# Antibody mutations at the surface of a PRC-barrel protein

The target was a PRC-barrel domain-containing protein from Cyanophyceae, and the sequence used may represent a single domain. Its site spanned strands and loops, mixing hydrophobic side chains with polar and charged ones.

Target sequence: MFNIGDYVLNQQNGYLGKVIGYGHQLIDNVYTTTLQVLVAENENSQKRELVIEDIISAWTLNVAN

Starting antibody Fv: VH: QVQLVQSGAEVKKPGSSVKVSCKASGGSSNDYADSWVRQAPGQGLEYLGWIVAVADTAKYNEKFKGRVTITADKSTSTAYMELSSLRSEDTAVYYCARSWAQPTPDNDKIKYWGQGTMVTVSS VL: DVVMTQSPLSLPVTLGQPASISCRSSQSLLDTYDITYLGWFQQRPGQSPRRLIYKASNLDSGVPDRFSGSGSGTDFTLKISRVEAEDVGVYYCMQNRKFPHTFGQGTKLEIK

Structure prediction before any mutation:
């Protein structure tokens, strides 16, 4: 189970980011729960942010050292 | 500008192992995803796997069935790929490639490439 | 695995003429947020691959604007508006939506 603000890694593409929400996608006529993840850092406000959405099983929890 | 410098060419016997290094310089971010790709002589590109060093997480192409190990040393900005139980069909140029683990709309995976490391497996 | 199929595999082109390379994927590379997980790479003879295009249509910095990418879903095209001698090499498409990431077979561009 993932919470808003959790730091997560996508096992398909290696993208790393923070959970900002949940969503749904219709996959083979089944509503499948997704995570919406903010994957870009904005250290100096010059970088654009990117949101990636993928099914929950694609993500693993990443705990900072 | 990030530069990736790989270790030198190697000649190996079947059944042995090889460990290729890939040292990054010129960058300041520590949120890397390092990928390993190989190219057999006269052939196309084949993906081996990746590591995200800050997450201490690696993923491997199942084609290699546990023969590949990818590691990283953040203190030296160096990634390593080890391939065990070498076979003649493992003869290839091995590339490391780096991207941000946190890409932006203007940037994405596998941006920077090392020069390649030739690994020759012959009896 | 997602299969990437390039066409043609060999592309002789007259200097100064346009070139077009097709890439098809066995699965859609477009997600519901309109992100397309496709890149194009150039490998000049004896060199490492170099990224040209990311996210199907975005030109990498330092890449000449005679290169362009288009397409979505499963059908993608790399175009060179006017081929120059330095464009000789092998061009690969790559998908990064599903692991393992996979490449097309390559298209060898040469000047005839």
């Amino acid at each position: 189970m993932f919470n808003i603000g959790d730091y997560v890694l996508n096992q398909q593409n290696g993208y790393l980011g923070k959970v900002i929400g949940y969503g749904h996608q219709l996959i083979d006529n089944v509503y499948t729960t997704t995570l919406q993840v903010l994957v870009a850092e904005n250290e100096n406000s010059q970088k654009r942010e990117l949101v990636i959405e993928d099914i929950i099983s694609a993500w693993t929890l990443n705990v900072a050292n | 500008q990030v530069q990736l410098v790989q270790s030198g060419a190697e000649v190996k016997k079947p059944g042995s192992s090889v460990k290729v290094s890939c040292k990054a310089s010129g960058g300041s971010s520590n949120d890397y995803a390092d990928s390993w790709v190989r190219q057999a002589p006269g052939q196309g590109l084949e993906y081996l796997g990746w590591i995200v060093a800050v997450a201490d997480t690696a993923k491997y192409n199942e084609k290699f069935k546990g023969r590949v190990t990818i590691t990283a040393d953040k203190s030296t900005s160096t990634a390593y790929m080890e391939l065990s139980s070498l076979r003649s069909e493992d003869t290839a140029v091995y590339y490391c490639a780096r991207s941000w683990a946190q890409p932006t709309p203007d940037n994405d995976k596998i941006k920077y490439w090392g020069q390649g490391t030739m690994v020759t497996v012959s009896s | 695995d997602v299969v990437m199929t390039q066409s043609p595999l060999s592309l002789p082109v007259t200097l100064g003429q346009p070139a077009s390379i097709s890439c098809r994927s066995s699965q859609s590379l477009l997600d519901t947020y309109d992100i397309t997980y496709l890149g194009w790479f150039q490998q000049r003879p004896g060199q490492s691959p170099r990224r040209l295009i990311y996210k199907a249509s975005n030109l990498d910095s330092g890449v000449p604007d005679r290169f362009s990418g288009s397409g979505s879903g499963t059908d993608f095209t790399l175009k060179i508006s006017r081929v120059e001698a330095e464009d000789v090499g092998v061009y690969y498409c790559m998908q990064n939506r599903k692991f393992p990431h996979t490449f097309g077979q390559g298209t060898k561009l040469e000047i005839k």

Residues are numbered sequentially along each chain, and antibody positions are marked heavy or light. On the target, the site's strands included Leu9, Gly14, Tyr15, Leu16, Val51 and Glu53, while its loops supplied Gln11 to Asn13, Val39 and Arg48 to Leu50. All structures and outcomes here were computed, and none was measured in an experiment.

Each candidate was made from the running best and compared with it. The starting antibody, which had no reliably predicted placement on the target, held that role first.

## Light Thr32→Ser

Light Thr32→Ser, in CDR-L1, ranked about level with the start and was not kept. Serine retained the hydroxyl and gave up a methyl group. Neither antibody could be placed with confidence, so no contact could account for the tolerance.

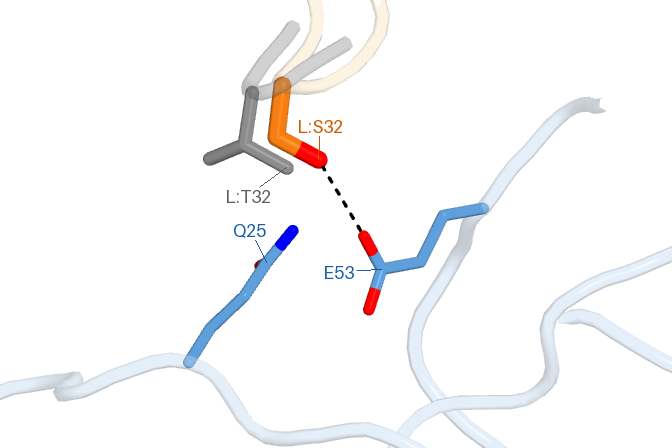
Light Thr32→Ser is shown near target Gln25 and Glu53, with the old side chain gray, the new one orange and target residues blue. Dashes in these pictures mark polar contacts in a single prediction; the text follows the consensus of the predictions, so the two can differ.

## Heavy Lys109→Ser/light Phe99→Arg

The pair heavy Lys109→Ser/light Phe99→Arg was computed to be unfavorable. It removed a positive charge from CDR-H3 and put one in place of an aromatic ring in CDR-L3. The binding mode stayed uncertain, and neither mutation could be blamed individually.

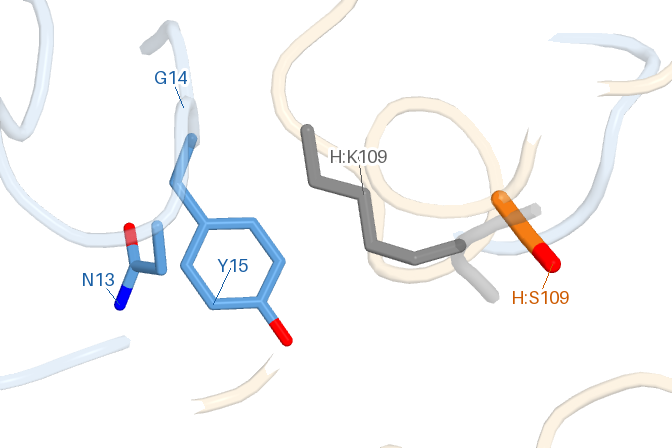
Heavy Lys109→Ser is shown with target Asn13, Gly14 and Tyr15.

## Light Phe99→Ile

On its own, light Phe99→Ile ranked lower than the start. No dependable contacts were available, but isoleucine is also nonpolar, which suggested that hydrophobicity alone did not satisfy this position.

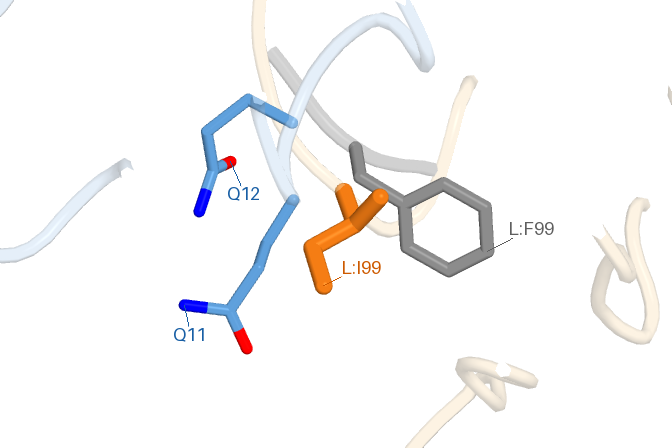
Light Phe99→Ile appears beside target Gln11 and Gln12.

## Heavy Lys59→Asn

In CDR-H2, heavy Lys59→Asn was computed to be unfavorable. A long, charged side chain became a short, neutral amide. Lost reach or charge might have mattered, though neither complex was defined well enough to tell.

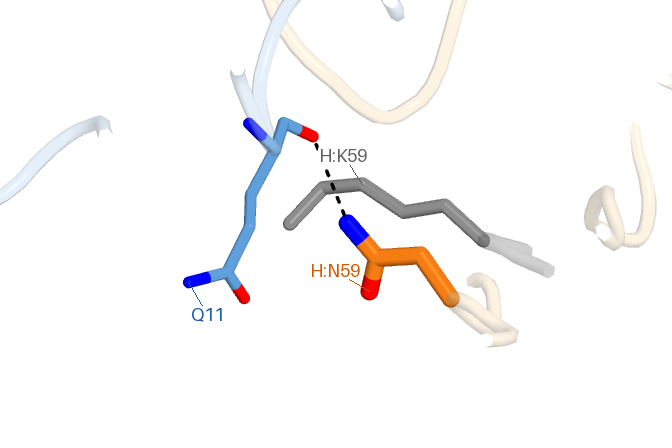
Heavy Lys59→Asn is drawn with target Gln11.

## Heavy Pro103→Met

Heavy Pro103→Met left the ranking essentially unchanged, and the start remained the running best. Exchanging a rigid ring in CDR-H3 for a flexible hydrophobic chain did not settle the antibody's placement, leaving no contacts to compare.

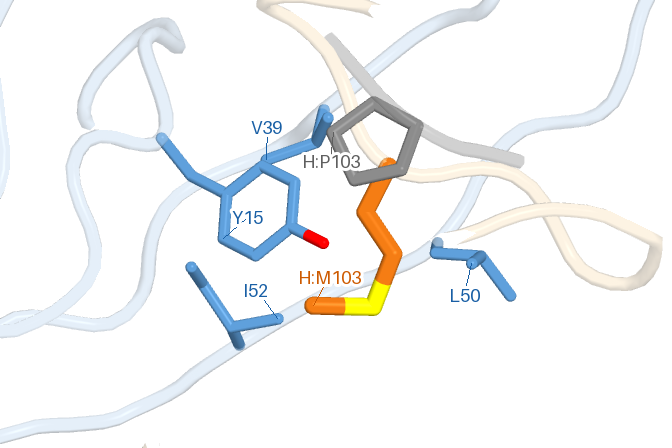
Heavy Pro103→Met is shown among target Tyr15, Val39, Leu50 and Ile52.

## Heavy Lys109→Gly

The candidate carrying heavy Lys109→Gly ranked higher and became the running best. The antibody could now be placed on the target, with this CDR-H3 glycine just grazing target Tyr15.

So faint a contact was unlikely to explain the gain. More plausibly, lysine's bulk or charge had been in the way, or glycine allowed a backbone shape that suited the loop. Serine had been tried here only alongside another mutation, so it could not distinguish these possibilities.

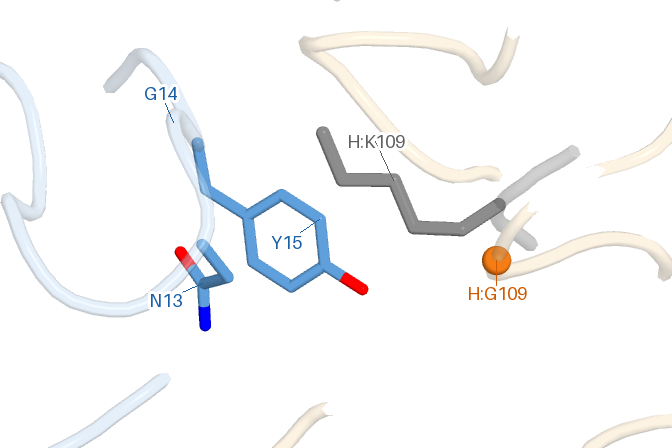
Heavy Lys109→Gly appears with target Asn13, Gly14 and Tyr15.

## Light Phe99→Ser

Light Phe99→Ser ranked lower than the new running best. Phenylalanine had rested against target Gln12 and formed a backbone hydrogen bond with it, whereas serine left the whole placement uncertain. Serine has the same backbone groups, so the ring may have helped hold them in position.

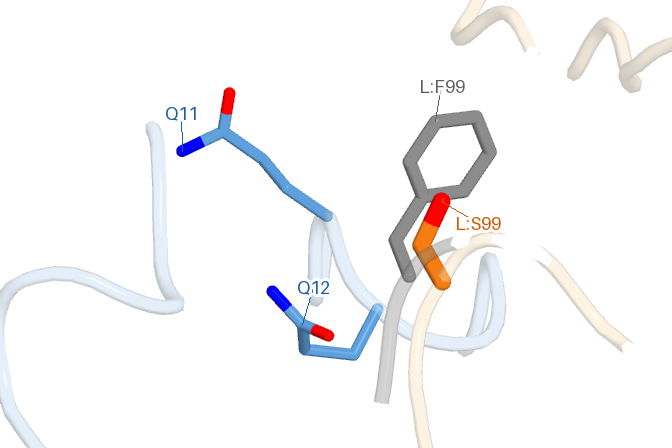
Light Phe99→Ser is drawn beside target Gln11 and Gln12.

## Light Tyr33→Arg

Light Tyr33→Arg, in CDR-L1, was computed to be favorable and was carried forward with heavy Gly109. Both the old and new side chains lay against target Val51 and Glu53. Arginine plausibly suited that pair better, offering a hydrocarbon stem to the valine and a positive tip to the glutamate.

Contacts also appeared in CDR-H3, where heavy Pro105 met target Glu49 and heavy Asp106 formed a salt bridge with target Arg48. A mutation in one chain had thus altered the modelled interface of the other.

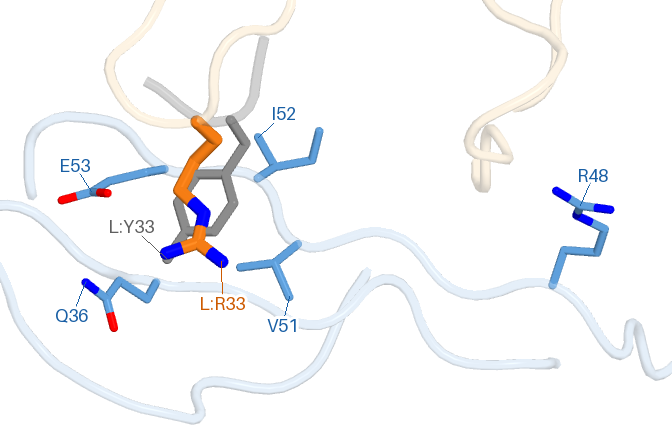
Light Tyr33→Arg is shown with target Gln36, Arg48, Val51, Ile52 and Glu53.

## Heavy Asp106→Glu

With heavy Asp106→Glu, the ranking stayed about the same, and aspartate was retained. Glutamate, longer by one methylene, lost the salt bridge to target Arg48 and found no lasting partner. Heavy Pro105 also came away from target Arg48, Glu49 and Leu50. These contacts therefore seemed dispensable, and were a doubtful explanation for the preceding gain.

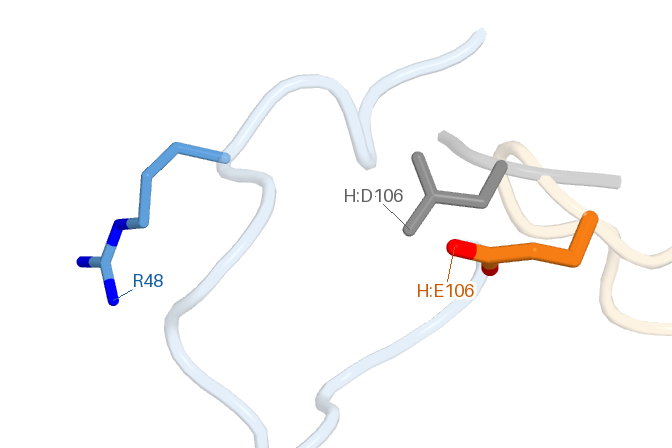
Heavy Asp106→Glu appears with target Arg48.

## Heavy Asn30→Ser/Ala33→Val

Together, heavy Asn30→Ser/Ala33→Val ranked higher, and both CDR-H1 mutations entered the running best. Heavy Asn30 had only brushed target Asn42 and Glu43, and serine made no consistent contact. Heavy Ala33 had scarcely reached target Asn13, while valine settled against target Gly14. Elsewhere, light Tyr37 lost contact with target Tyr15.

Glycine's lack of a side chain leaves room above a strand, which valine may have filled. This candidate alone could not assign the credit to either mutation.

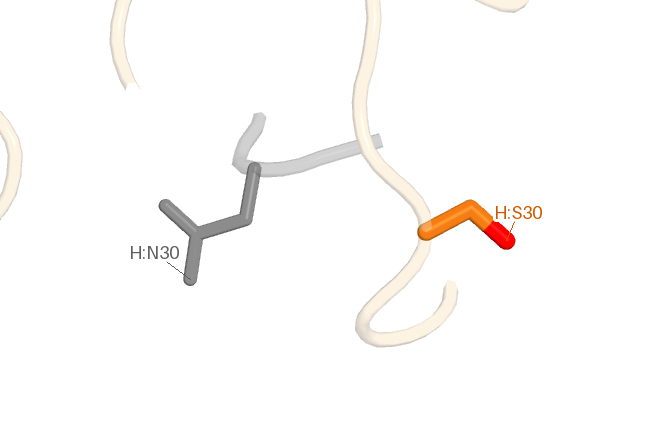
Heavy Asn30→Ser is shown with the old antibody laid onto the new pose and no target residue near enough to draw.

## Heavy Val52→Gln

Heavy Val52→Gln ranked far lower. This CDR-H2 valine had nestled against target Leu9, Gly14 and Leu16, and with glutamine the complex was no longer reliably defined. A patch of leucines around a glycine probably called for a compact, nonpolar partner. A longer amide would need more room and would shed water with little hydrogen bonding in return.

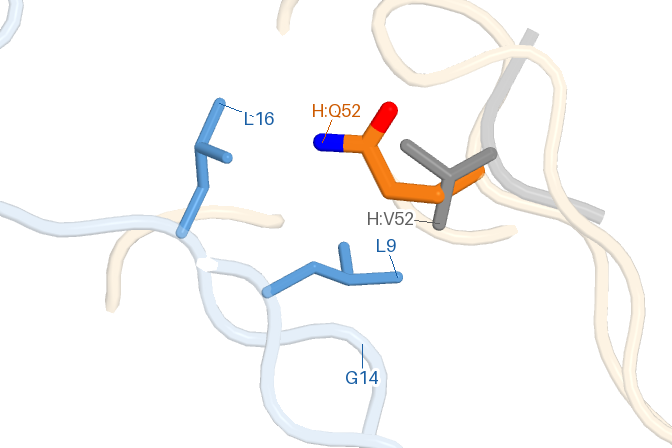
Heavy Val52→Gln is drawn with target Leu9, Gly14 and Leu16.

## Heavy Thr104→Trp

The CDR-H3 mutation heavy Thr104→Trp was computed to be unfavorable. Threonine had only skimmed target Leu50, whereas tryptophan spread across target Val39, Ala40, Glu41, Arg48 and Glu49. Light Tyr37 regained target Tyr15, and heavy Pro103 lost target Leu50. Broader contact did not help, perhaps because the large ring covered charged residues that were better left in water.

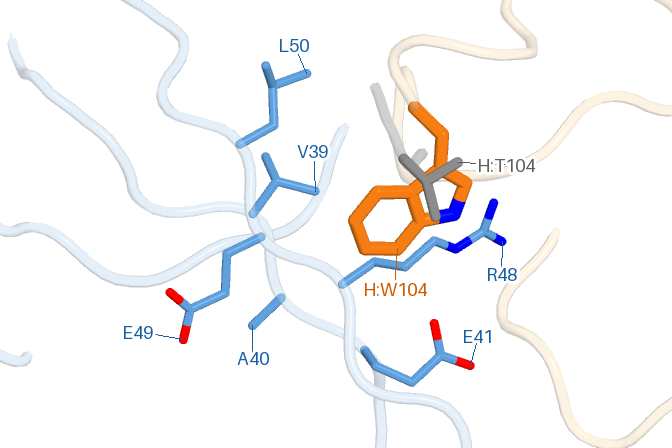
Heavy Thr104→Trp is shown with target Val39 to Glu41 and Arg48 to Leu50.

## Heavy Ser30→Asn

The reversion heavy Ser30→Asn ranked on a par with the running best, so serine stayed. Asparagine leaned on target Glu43 and hydrogen-bonded to its backbone, where serine had no steady partner, while heavy Pro103 again lost target Leu50.

Because this candidate kept heavy Val33, it separated the earlier pair and pointed to the valine as the source of that gain. It also showed that an added hydrogen bond need not improve a design.

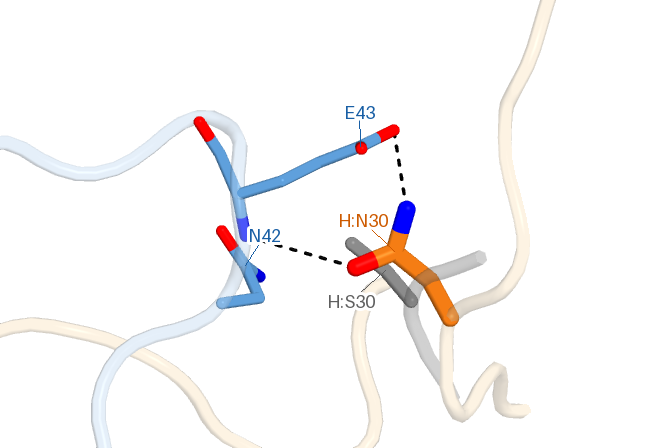
Heavy Ser30→Asn appears beside target Asn42 and Glu43.

## Light Phe99→Tyr

Light Phe99→Tyr ranked lower. Tyrosine preserved both the packing and the backbone hydrogen bond with target Gln12, but heavy Lys59 lost its hydrogen bond to the backbone of target Gln11. The added hydroxyl may have disturbed that neighboring interaction. Taken with the isoleucine and serine results, this suggested a preference for an unsubstituted aromatic ring.

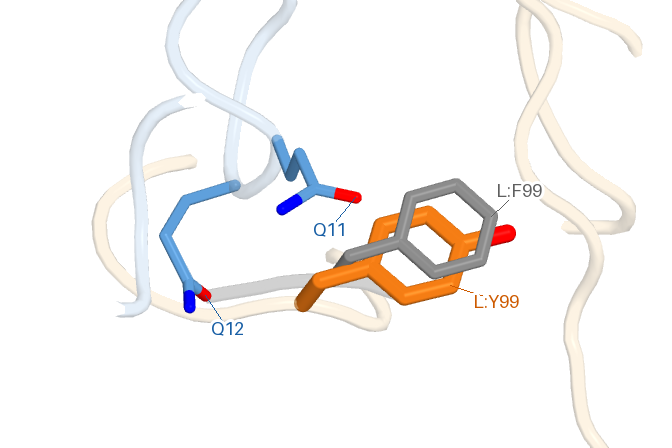
Light Phe99→Tyr is shown with target Gln11 and Gln12.

## Heavy Thr57→Leu/Pro103→Ala

Heavy Thr57→Leu/Pro103→Ala was computed to be strongly unfavorable. In CDR-H2, leucine touched target Leu9 as threonine had. In CDR-H3, proline had fitted against target Tyr15, Val39 and Leu50, but alanine reached only Tyr15.

Reduced hydrophobic coverage was a plausible cause, consistent with the neutral result for the larger methionine, although that came from an antibody with no settled placement. The leucine was never tested alone and could also have been responsible.

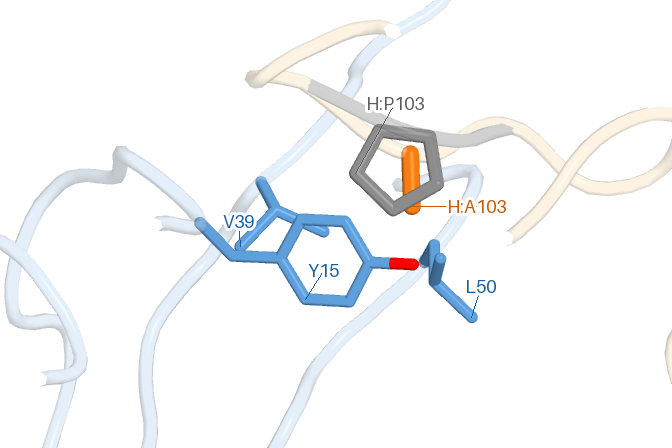
Heavy Pro103→Ala is drawn among target Tyr15, Val39 and Leu50.

## Heavy Val52→Lys/light His101→Glu

The combination heavy Val52→Lys/light His101→Glu ranked far lower, and its binding mode was unresolved. The valine had covered target Leu9, Gly14 and Leu16, while the CDR-L3 histidine had lain against target Asn13 and hydrogen-bonded to the backbone of target Gln12.

Lysine would bring charge onto the patch that had not tolerated glutamine, and charged glutamate cannot donate a hydrogen bond as histidine can. Either change, or both, might have caused the drop.

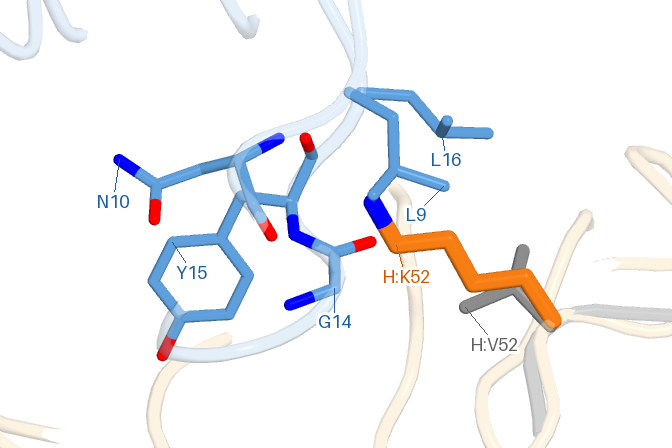
Heavy Val52→Lys is shown with target Leu9, Asn10, Gly14, Tyr15 and Leu16, the variant laid onto the earlier design's pose.

## Heavy Gln102→Ile

Heavy Gln102→Ile, in CDR-H3, was computed to be unfavorable. Glutamine had spanned target Leu16 and Val39, while isoleucine kept Val39 and traded Leu16 for target Ala40. The unbranched glutamine may have reached the strand more easily, an advantage that extra hydrophobicity did not replace.

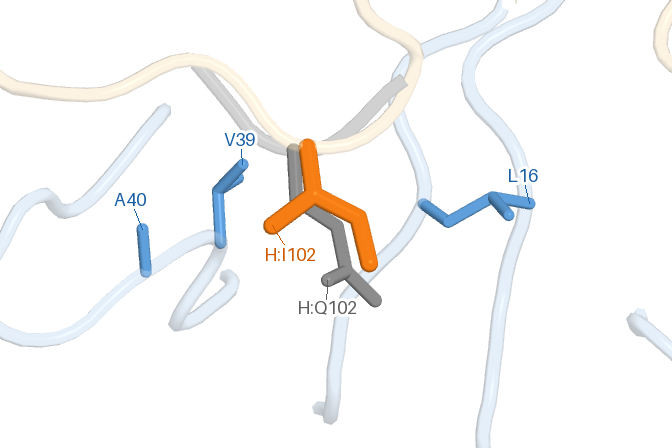
Heavy Gln102→Ile appears with target Leu16, Val39 and Ala40.

## Heavy Asn30→Ser/Ala33→Val/Lys109→Gly with light Tyr33→Arg

The overall best design carried heavy Asn30→Ser/Ala33→Val/Lys109→Gly and light Tyr33→Arg. It ranked far higher than the start, and its interface was predicted with moderate confidence.

Final antibody Fv: VH: QVQLVQSGAEVKKPGSSVKVSCKASGGSSSDYVDSWVRQAPGQGLEYLGWIVAVADTAKYNEKFKGRVTITADKSTSTAYMELSSLRSEDTAVYYCARSWAQPTPDNDGIKYWGQGTMVTVSS VL: DVVMTQSPLSLPVTLGQPASISCRSSQSLLDTRDITYLGWFQQRPGQSPRRLIYKASNLDSGVPDRFSGSGSGTDFTLKISRVEAEDVGVYYCMQNRKFPHTFGQGTKLEIK

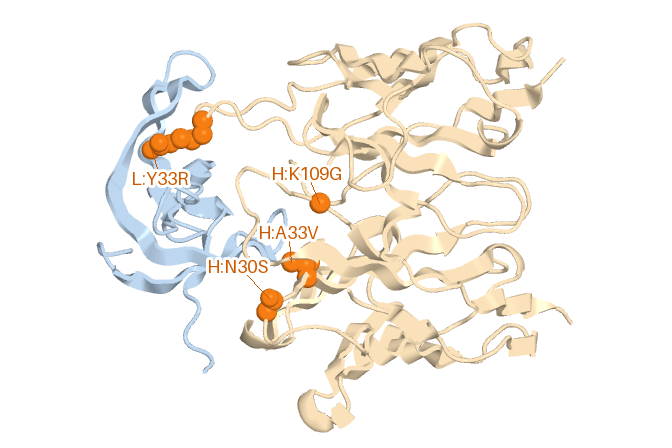
The whole final complex is shown with the target pale blue, the antibody pale orange and side chains that differ from the start as orange spheres.

## What the predictions favored

On the target's Leu9, Gly14 and Leu16 patch, the predictions favored compact hydrophobic side chains at heavy Val33 and Val52, accompanied by heavy Trp50 and Thr57. Heavy Ala101 formed a backbone-to-backbone hydrogen bond with target Leu16, and heavy Gln102 and Pro103 extended the coverage toward target Val39 and Leu50. Target Tyr15 hydrogen-bonded with heavy Asp108 and light Asn96, and nearby glycine was preferred over lysine at heavy position 109.

Along the target's Gln11 to Asn13 loop, the favored design made hydrogen bonds involving backbone groups through heavy Trp50 and Lys59 and light Phe99 and His101. Beside target Val51 and Glu53, the preference was for the long, positive light Arg33, which formed a salt bridge with that glutamate in the final model.

The predictions argued most strongly against a long polar side chain at heavy position 52 and against the paired heavy Thr57→Leu/Pro103→Ala. They also disfavored every tested replacement of light Phe99, as well as heavy Asn59, Ile102 and Trp104. Contacts at heavy positions 30 and 106 came and went with little effect, so a close chemical fit around target Leu9 to Leu16 appeared to matter more than added contact at the edges.